# Mutating a minibinder against a streptococcal DsbA family oxidoreductase

The target was a DsbA family oxidoreductase from Streptococcus.

Target sequence: MKIEVWSDVYCPFCYIAEARLEKTLAKYQKGDQVELVFRSFELDSSLPVEKSYPARDYLVRKYQLTDEQAQAQLDAITNLAKEEGLDFRFDQAWIPNSRKSHALLHLATEQGLGREMAQLLFQAHFTRGLDLGQDAVLKKLAQELGLGENTVAEALESQTYQKRIEADQEAGLALGIQAVPFFLFDGRFSISGAQAQEVFAEALEKAFGLETEPVSLGSSEMTCGLNGCSI

Starting binder sequence: SEEERLLRELEDLFEQMREAFREFKRLKAEGRNTDEIIRRFDDLAERFEAAFAEAEALGFESSPIKSVGNRFALLKIFFRIQIKKQ

Folding the sequences together gives this model.
């Protein structure tokens, strides 16, 4: 049974949802029969490749917020992440162009490490204060999972992985995906957003029960898209 | 309990605000007037703030109350961002 996850590396609701899904799988009888496959979604492809922005400054500029409003948003997200045991450090976080992070994620997926790499990239961005826009940072993170430096350096510039990133986004568009996280269970059952564990459990039951009718589950939004976030 | 009553009120108000935000997005996509739904959202937000202040004054600080407070703060900011894009 396969779950495809459209996400971006600096999307806070993607990380919260990933934590909720992992807790659900850990409690689920057939959880070890589930393959997670991460698909690329770029929240802001207009960001320069060579430059990252402090998280609060990015929100102020992108959404025309005051410093106080941007901080209030980050504090509220931080508190929601704590409910899942996640320690978000937005005072140390950098918002990068995410293209190379997605290329690294595709390389890791080919090596059977896609799930581990996704978790590592989220943790590096949200908790460790690492700038995922920097090649040196990405290479060091890949070394933590045993990926060779030369292989990684080639992947970060690979036209093959660039085409996979584009293909993932085209597949998402064809499915009507406008915001992340988005979860597709066995190609039939979908969840949009960081839903409660019970919603993920229901989707797992339906997918393993071999129901044939496509259905969308859950009422919470907890997503970010190109034009903003919803909750 | 009084705490459980206030939590249910906060959650109900929050859900009504989410519904108003969805309706705002629908009306905006259809090119229709949004003034009434904005006023409804704002009225609901004032009621939420009043109920939340009552919970704080009574010393209620359970995890569910804090959680709905954080979700409310986000919902207000997200709604304001979408209003600016009109």
């Amino acid at each position: 049974m396969k779950i495809e996850v459209w996400s971006d590396v600096y999307c806070p609701f993607c990380y919260i949802a990933e934590a909720r899904l992992e807790k659900t799988l850990a409690k689920y009888q057939k959880g070890d029969q589930v393959e997670l496959v991460f698909r690329s979604f770029e929240l802001d492809s207009s960001l320069p490749v060579e430059k990252s922005y402090p998280a609060r400054d990015y929100l102020v500029r992108k959404y025309q917020l005051t410093d106080e409003q941007a901080q209030a948003q980050l504090d509220a997200i931080t508190n929601l992440a704590k409910e899942e045991g996640l320690d978000f450090r937005f005072d140390q976080a950098w918002i990068p162009n995410s293209r190379k992070s997605h290329a690294l994620l595709h390389l890791a997926t080919e090596q059977g490490l896609g799930r581990e790499m996704a978790q590592l990239l989220f943790q590096a961005h949200f908790t460790r204060g690492l700038d995922l826009g920097q090649d040196a940072v990405l290479k060091k993170l890949a070394q933590e999972l045993g990926l060779g430096e030369n292989t990684v350096a080639e992947a970060l510039e690979s036209q093959t992985y660039q085409k996979r990133i584009e293909a993932d986004q085209e597949a998402g568009l064809a499915l009507g995906i406008q915001a992340v996280p988005f979860f597709l269970f066995d190609g039939r059952f979908s969840i949009s957003g960081a839903q409660a564990q019970e919603v993920f459990a229901e989707a797992l039951e339906k997918a393993f029960g071999l129901e044939t009718e496509p259905v969308s589950l859950g009422s919470s939004e907890m997503t970010c898209g190109l034009n903003g976030c919803s909750i | 309990s009084e705490e459980e009553r206030l939590l249910r009120e906060l959650e109900d108000l929050f859900e009504q605000m989410r519904e108003a935000f969805r309706e705002f997005k629908r009306l905006k996509a259809e090119g229709r007037n949004t003034d009434e739904i904005i006023r409804r959202f704002d009225d609901l937000a004032e009621r939420f703030e009043a109920a939340f202040a009552e919970a704080e004054a009574l010393g209620f600080e359970s995890s569910p109350i804090k959680s709905v407070g954080n979700r409310f703060a986000l919902l207000k900011i997200f709604f304001r961002i979408q209003i600016k894009k009109q």

All structures and binding outcomes here were predicted from models of the target with its binder, and none was measured.

## 1. Arg22Trp and Ile77Leu

Carrying Arg22Trp and Ile77Leu, the modelled complex appeared less stable than that of the starting design. Arg22, on the binder's first helix, had formed a salt bridge with target Glu221. Tryptophan, being uncharged, lay against target Ser220 and Ser230 instead. On the binder's third helix, Leu77 kept isoleucine's contacts with target Ala72 and Gln73 but traded the nonpolar Leu65 for Gln69. Either change could have been responsible. The starting design remained the current lead.

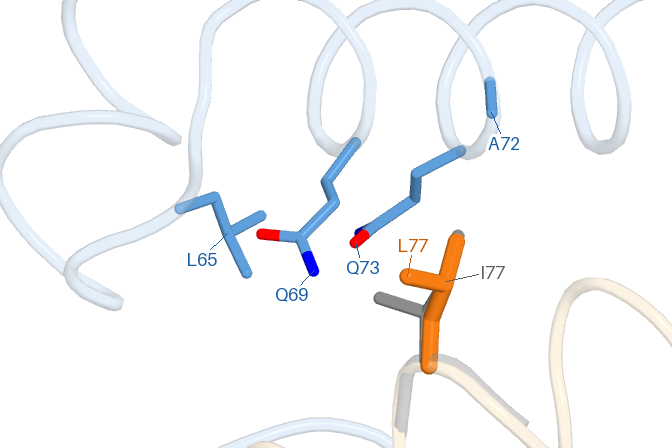
Ile77Leu beside target Leu65, Gln69, Ala72 and Gln73, with the old side chain in gray, the new one in orange and the target's residues in blue. Throughout, dashed lines are the polar contacts of just the one model drawn; only those that persist from model to model count as bonds in the text.

## 2. Arg18Leu and Leu74Lys

Together, Arg18Leu and Leu74Lys were predicted to hurt binding badly, and the model could not place this variant with confidence. In the current lead, Arg18 on the first helix hydrogen-bonded to the backbone of target Ser219 and Ile231, which a leucine side chain cannot do. Leu74, on the third helix, nestled among target Gln73, Ala76, Ile77, Leu80 and Ile231. That largely hydrophobic patch was probably a poor home for a charged lysine. Neither mutation was kept.

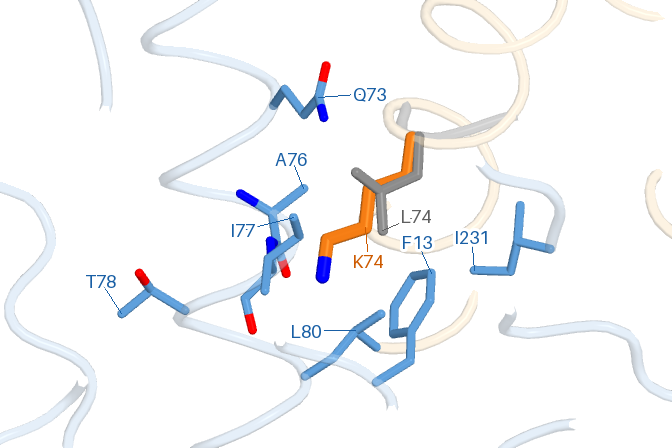
Leu74Lys, laid onto the earlier design's pose, among target Phe13, Gln73, Ala76, Ile77, Leu80 and Ile231.

## 3. Ile81Leu and Lys85Tyr

After Ile81Leu and Lys85Tyr, the predicted affinity was much lower. Near the end of the binder's third helix, Ile81 had rested on target Tyr63 and Leu65, whereas leucine reached only Tyr63. Lys85 had hydrogen-bonded to the backbone of target Asn227, and tyrosine bonded to the backbone of Tyr63 instead.

Binder Ile77 also lost target Leu65, while binder Arg18 and Asn70 each lost a hydrogen bond. Changes so far from the mutations suggested that the binder had shifted in its site. The current lead stood.

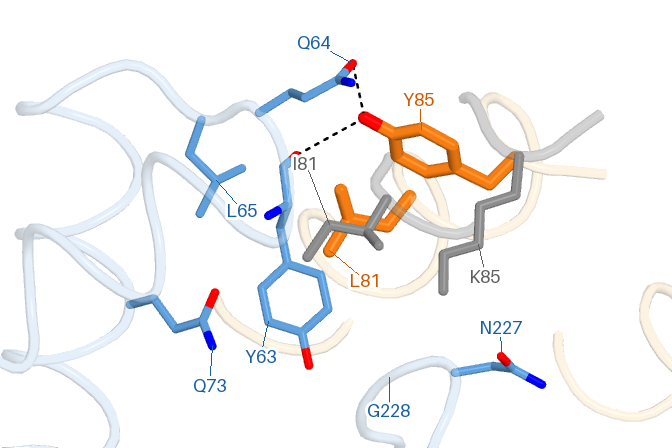
Ile81Leu and Lys85Tyr with target Tyr63, Gln64, Leu65 and Asn227.

## 4. Arg18Leu and Leu75Glu

Modelling Arg18Leu with Leu75Glu suggested far poorer binding, with no reliable placement on the target. Binder Arg18 and Leu75 had both touched Ile231, the last residue of the target sequence. The variant removed arginine's hydrogen-bond donors and put a negative charge where leucine had met that hydrophobic side chain. Arg18Leu had now featured in two large predicted losses, but each time with a partner that could explain the result. Both mutations were dropped.

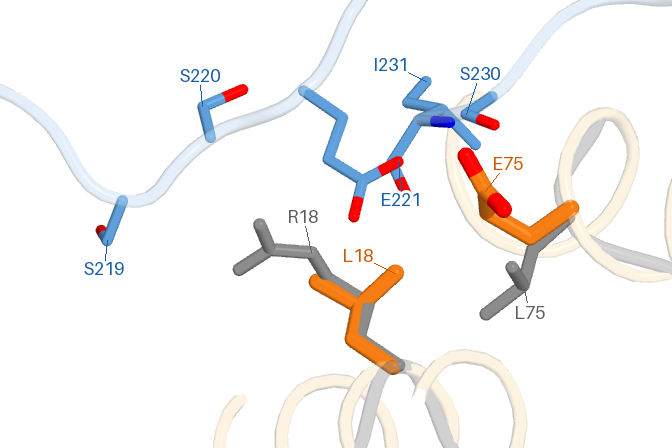
Arg18Leu and Leu75Glu, laid onto the earlier design's pose, near target Ser219, Glu221, Ser230 and Ile231.

## 5. Phe78Val and Lys84Arg

The variant with Phe78Val and Lys84Arg was predicted to lose much of its affinity. On the binder's third helix, the Phe78 ring had spanned target Phe13, Gln73, Cys229, Ser230 and Ile231. The much smaller valine only grazed Cys229. Arg84 hydrogen-bonded to target Gln69, where lysine had bonded to the backbone of Gln64.

Binder Arg18 and Asn70 also rearranged, picking up target Glu221 and Glu83 respectively. The space vacated by the ring seemed the likeliest cause of the loss, although it was not tested alone. The current lead was unchanged.

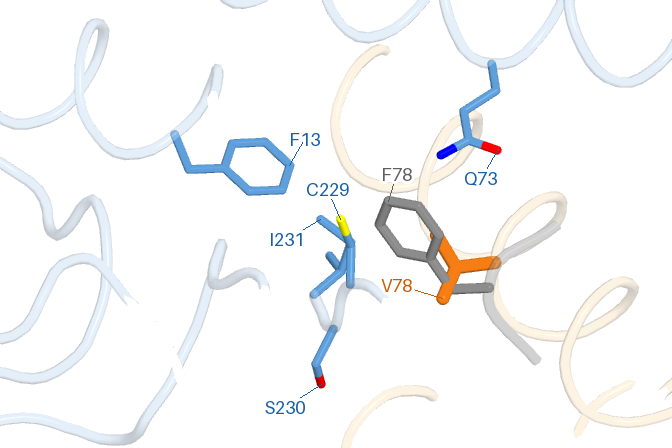
Phe78Val among target Phe13, Gln73, Cys229, Ser230 and Ile231.

## 6. Asn70Leu and Arg80Ala

After Asn70Leu and Arg80Ala, the binder showed a predicted loss in affinity relative to the current lead. Asn70, on its third helix, had lain against Ala76, Asn79 and Leu80 of a target helix and hydrogen-bonded to Asn79. Leucine covered the same residues without that bond. Binder Arg80 had only brushed target Gln69, and alanine made no lasting contact.

Farther away, binder Arg18 lost its bond to the target's Ser219 backbone and settled against Glu221. The contacts did not single out a cause, and the variant was set aside.

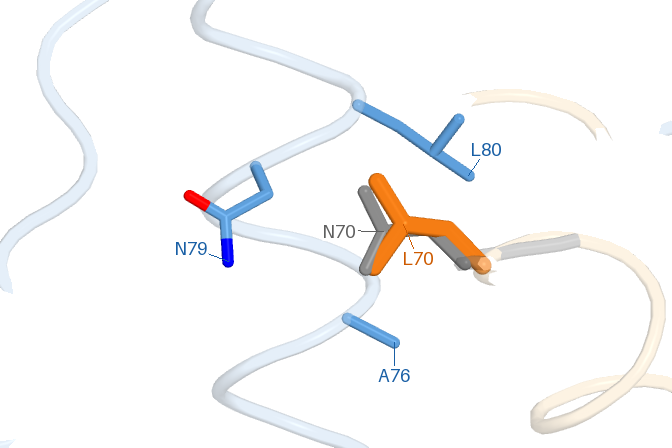
Asn70Leu beside target Ala76, Asn79 and Leu80.

## 7. Leu74Met and Ile81Val

With Leu74Met and Ile81Val, the modelled complex appeared far less stable than that of the current lead. Methionine stayed in the hydrophobic patch, gaining target Phe13 and losing Gln73. The shorter Val81 held target Tyr63 but missed Leu65, as Leu81 had.

Binder Asn70 and Arg71 also came away from target Leu80, and binder Arg22 lost its salt bridge. Both mutations preserved hydrophobic character, so the result suggested that exact shape mattered at one or both positions. Neither was carried forward.

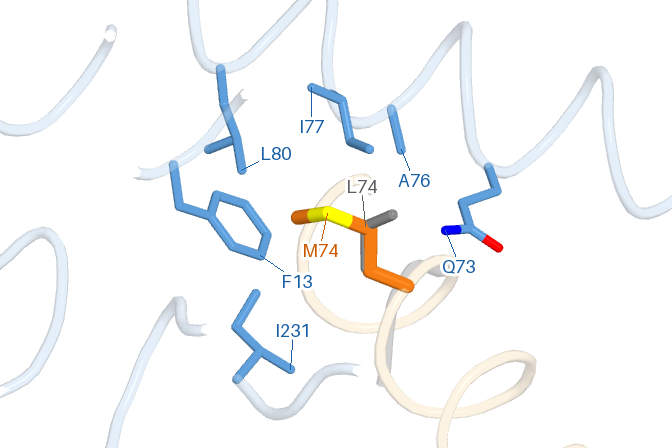
Leu74Met among target Phe13, Gln73, Ala76, Ile77, Leu80 and Ile231.

## 8. Leu74Phe and Arg80His

The pairing of Leu74Phe and Arg80His was expected to harm binding severely, and it yielded no trustworthy binding arrangement. Binder Arg80 had made only a glancing contact with target Gln69, so suspicion fell mainly on position 74. Phenylalanine is hydrophobic, but its broad, rigid ring may not have fitted the space that leucine occupied between the target helix and Ile231. The current lead was retained.

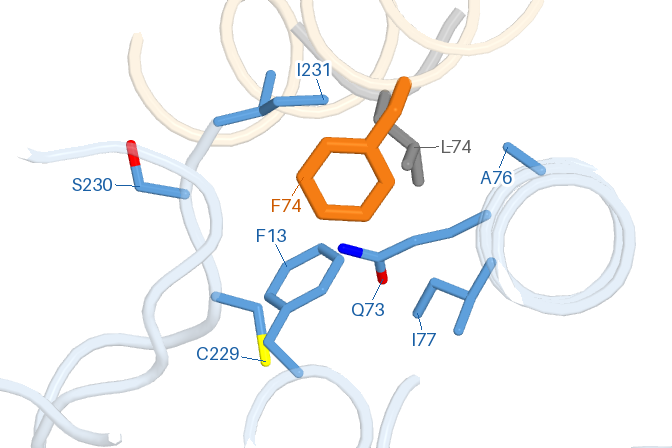
Leu74Phe with target Phe13, Gln73, Ala76, Ile77 and Ile231.

## 9. Arg71Lys and Phe78Met

Following Arg71Lys and Phe78Met, the computed affinity fell sharply. Arg71, on the binder's third helix, had leaned on target Leu80 and Ile231, and lysine retained only Ile231. Met78 still met target Cys229, Ser230 and Ile231, but lost Phe13 and Gln73.

On the binder's first helix, Arg18 took over the salt bridge to target Glu221 from Arg22, losing its Ser219 backbone bond and its packing against Ile231. Like valine, methionine at position 78 had failed to reach target Phe13, which suggested that the aromatic ring was useful for bridging the site. The variant was discarded.

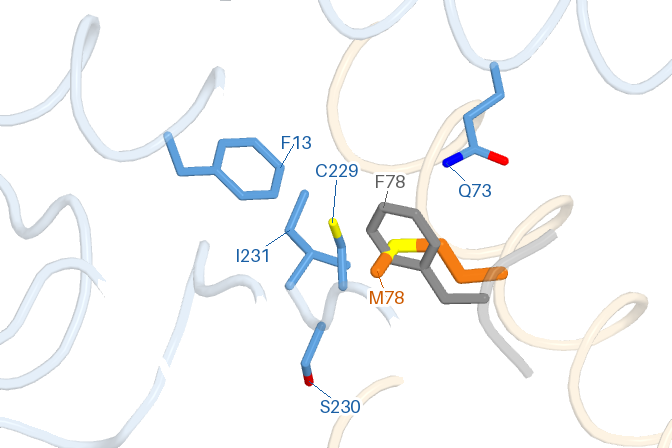
Phe78Met among target Phe13, Gln73, Cys229, Ser230 and Ile231.

## 10. Arg71Leu and Leu74Arg

Predictions for Arg71Leu with Leu74Arg pointed to much weaker binding and left the binder's position uncertain. The mutations swapped an arginine and a leucine about one helical turn apart. Leucine could plausibly have replaced Arg71's packing against target Leu80 and Ile231. Arg74, however, brought a long, charged side chain to the hydrophobic patch, with no acidic partner among the residues Leu74 had touched. The current lead stayed in place.

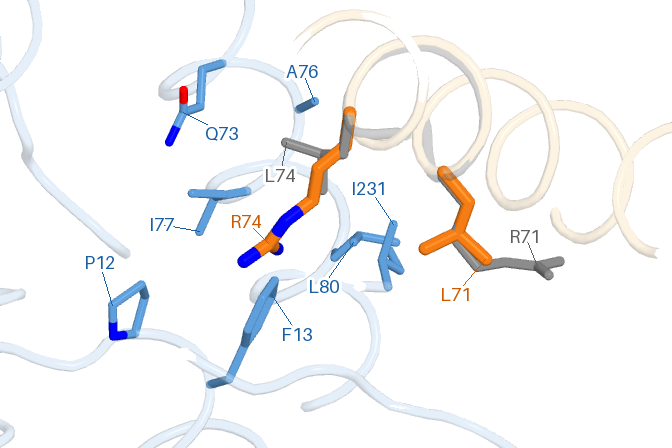
Arg71Leu and Leu74Arg, laid onto the earlier design's pose, near target Phe13, Gln73, Ala76, Ile77, Leu80 and Ile231.

## 11. Leu74Phe and Lys84Arg

The variant combining Leu74Phe and Lys84Arg was predicted to suffer a large drop in affinity, and no dependable complex emerged. Lys84Arg kept the positive charge at the edge of the interface, where lysine had bonded to the target's Gln64 backbone. Leu74Phe had now accompanied the same result with two different partners. That strengthened the inference that the ring fitted poorly, without clearing Lys84Arg. Neither mutation was adopted.

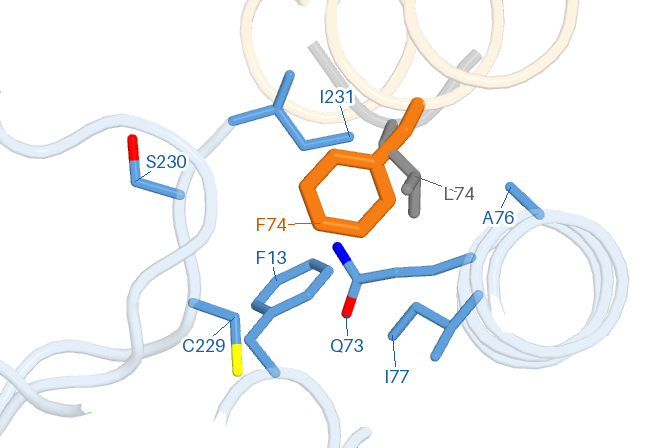
Leu74Phe near target Phe13, Ala76, Ile77, Cys229 and Ile231.

## 12. Asn70Asp and Arg80Lys

After Asn70Asp and Arg80Lys, the binder's predicted affinity was about level with that of the current lead. Aspartate, nearly the same shape as asparagine, preserved the packing against target Ala76, Asn79 and Leu80 and the hydrogen bond to Asn79. Lys80 skimmed target Gln69 just as arginine had. The tolerance of a new charge suggested that binder position 70 was more exposed than position 74. With no clear gain, the current lead was kept.

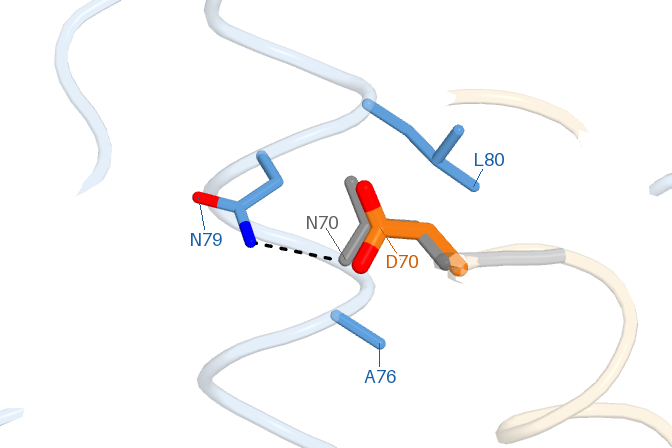
Asn70Asp beside target Ala76, Asn79 and Leu80.

## 13. Asn70Tyr and Ala73Val

Carrying Asn70Tyr and Ala73Val, the modelled complex appeared more stable than that of the current lead. Tyr70 lay across target Ala76, Asn79 and Leu80 without the hydrogen bond to Asn79, so that bond was evidently dispensable. One turn along the binder's helix, Ala73 had scarcely reached target Ala76, whereas valine fitted against both Ala72 and Ala76.

Small alanines leave room on the face of a helix, and the larger side chains probably covered this surface more fully. Their separate contributions were unknown. This variant became the current lead.

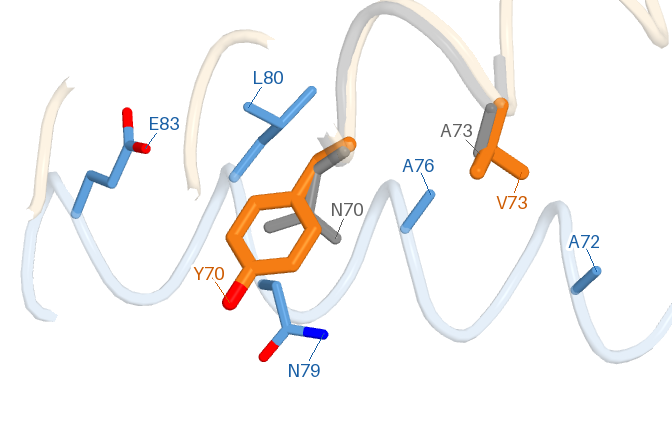
Asn70Tyr and Ala73Val against target Ala72, Ala76, Asn79, Leu80 and Glu83.

## 14. Arg39Ala and Arg80Leu

Adding Arg39Ala and Arg80Leu was predicted to help binding. Position 39, on the binder's second helix, made no persistent target contact as either residue. Binder Arg80 had none in the current lead, while leucine lightly touched target Leu65 and Gln69.

A nonpolar side chain near target Leu65 may have been useful, as may the removal of positive charge, but such faint contacts did not really explain the gain. Both mutations joined Tyr70 and Val73 in the current lead.

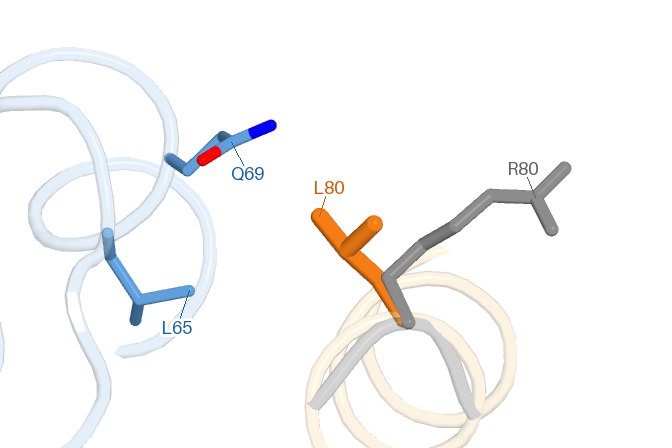
Arg80Leu near target Leu65 and Gln69.

## 15. Leu74Asp and Leu80Phe

With Leu74Asp and Leu80Phe, the computed affinity was far lower, and the model found no convincing way to dock the binder. In the current lead, Leu74 sat against target Gln73, Ala76, Ile77 and Ile231. Aspartate could replace little of that hydrophobic surface, and burying its charge would be costly. Leu80Phe enlarged a binder residue at the rim, near target Leu65 and Gln69, and seemed the less likely cause. Both were dropped.

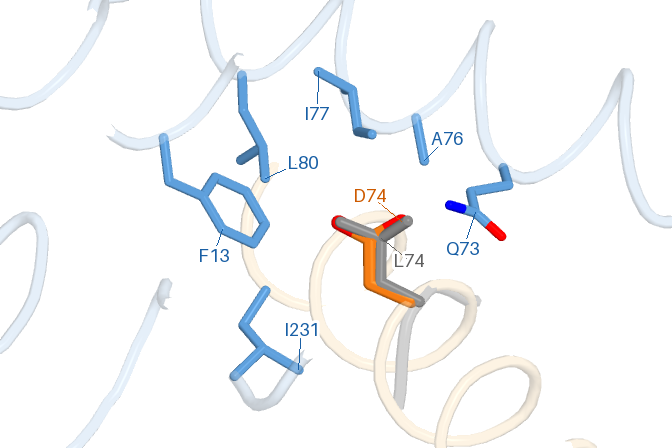
Leu74Asp, laid onto the earlier design's pose, among target Phe13, Gln73, Ala76, Ile77, Leu80 and Ile231.

## 16. Ser67His and Arg71Leu

Modelling Ser67His with Arg71Leu suggested essentially unchanged binding. On the binder's third helix, His67 kept serine's hydrogen bond to target Glu83 and also rested against it. Leu71 preserved arginine's contacts with target Leu80 and Ile231, although binder Tyr70 lost touch with target Ala76.

Position 71 therefore seemed to contribute through packing more than charge. This also pointed to Leu74Arg as the main problem in variant 10, though the surrounding sequence differed. The current lead was not replaced.

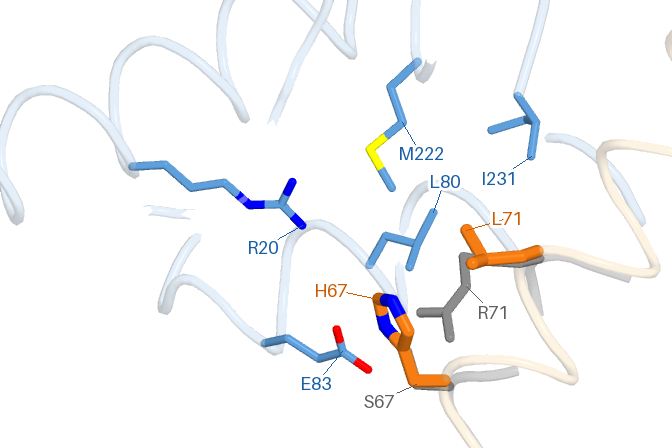
Ser67His and Arg71Leu with target Arg20, Leu80, Glu83, Met222 and Ile231.

## The final design and what the target favors

The best design was variant 14, carrying Arg39Ala, Asn70Tyr, Ala73Val and Arg80Leu. It was predicted to bind far better than the starting design, with a confidently modelled interface.

Final binder sequence: SEEERLLRELEDLFEQMREAFREFKRLKAEGRNTDEIIARFDDLAERFEAAFAEAEALGFESSPIKSVGYRFVLLKIFFLIQIKKQ

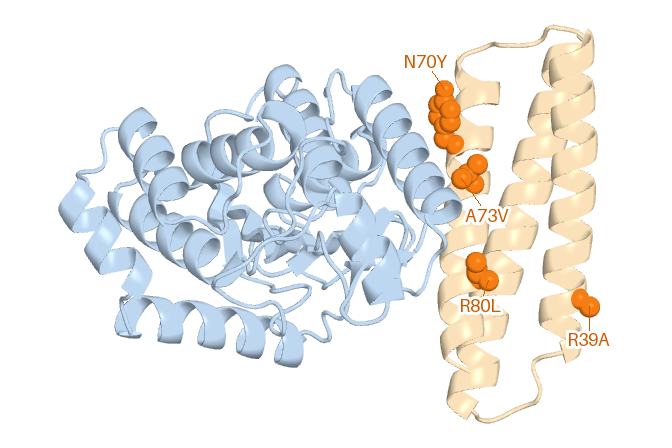
The whole final complex, with the target in pale blue, the binder in pale orange and the side chains that differ from the start as orange spheres.

The predictions favored a closely fitted hydrophobic face on the binder's third helix. At its center were Leu74, against target Ala76, Ile77 and Ile231, and the aromatic Phe78, reaching from target Phe13 to Ile231. Binder Leu75 added to the cover of Ile231, while the branched Ile77 and Ile81 held target Leu65. Because mutations always came in pairs, these individual roles remained inferences.

Around that core, the models favored binder Tyr70 with Val73 over the target's Ala72 to Leu80 stretch, and Leu80 with Ala39 in place of two arginines. They accepted arginine or leucine at binder position 71, and serine or histidine at position 67 as a partner for target Glu83. Polar side chains secured the edges: binder Arg18 and Lys25 engaged the target's tail, and binder Gln82, Lys84 and Lys85 bonded to its backbone at Asn227 and Gln64.

The predictions argued against charge at binder positions 74 and 75, a ring at 74, a smaller side chain at 78 and the loss of Arg18's hydrogen bonds. Even conservative swaps at 74, 77 and 81 accompanied weaker predicted binding, so the models favored preserving the core's shape and adding nonpolar contact along its rim.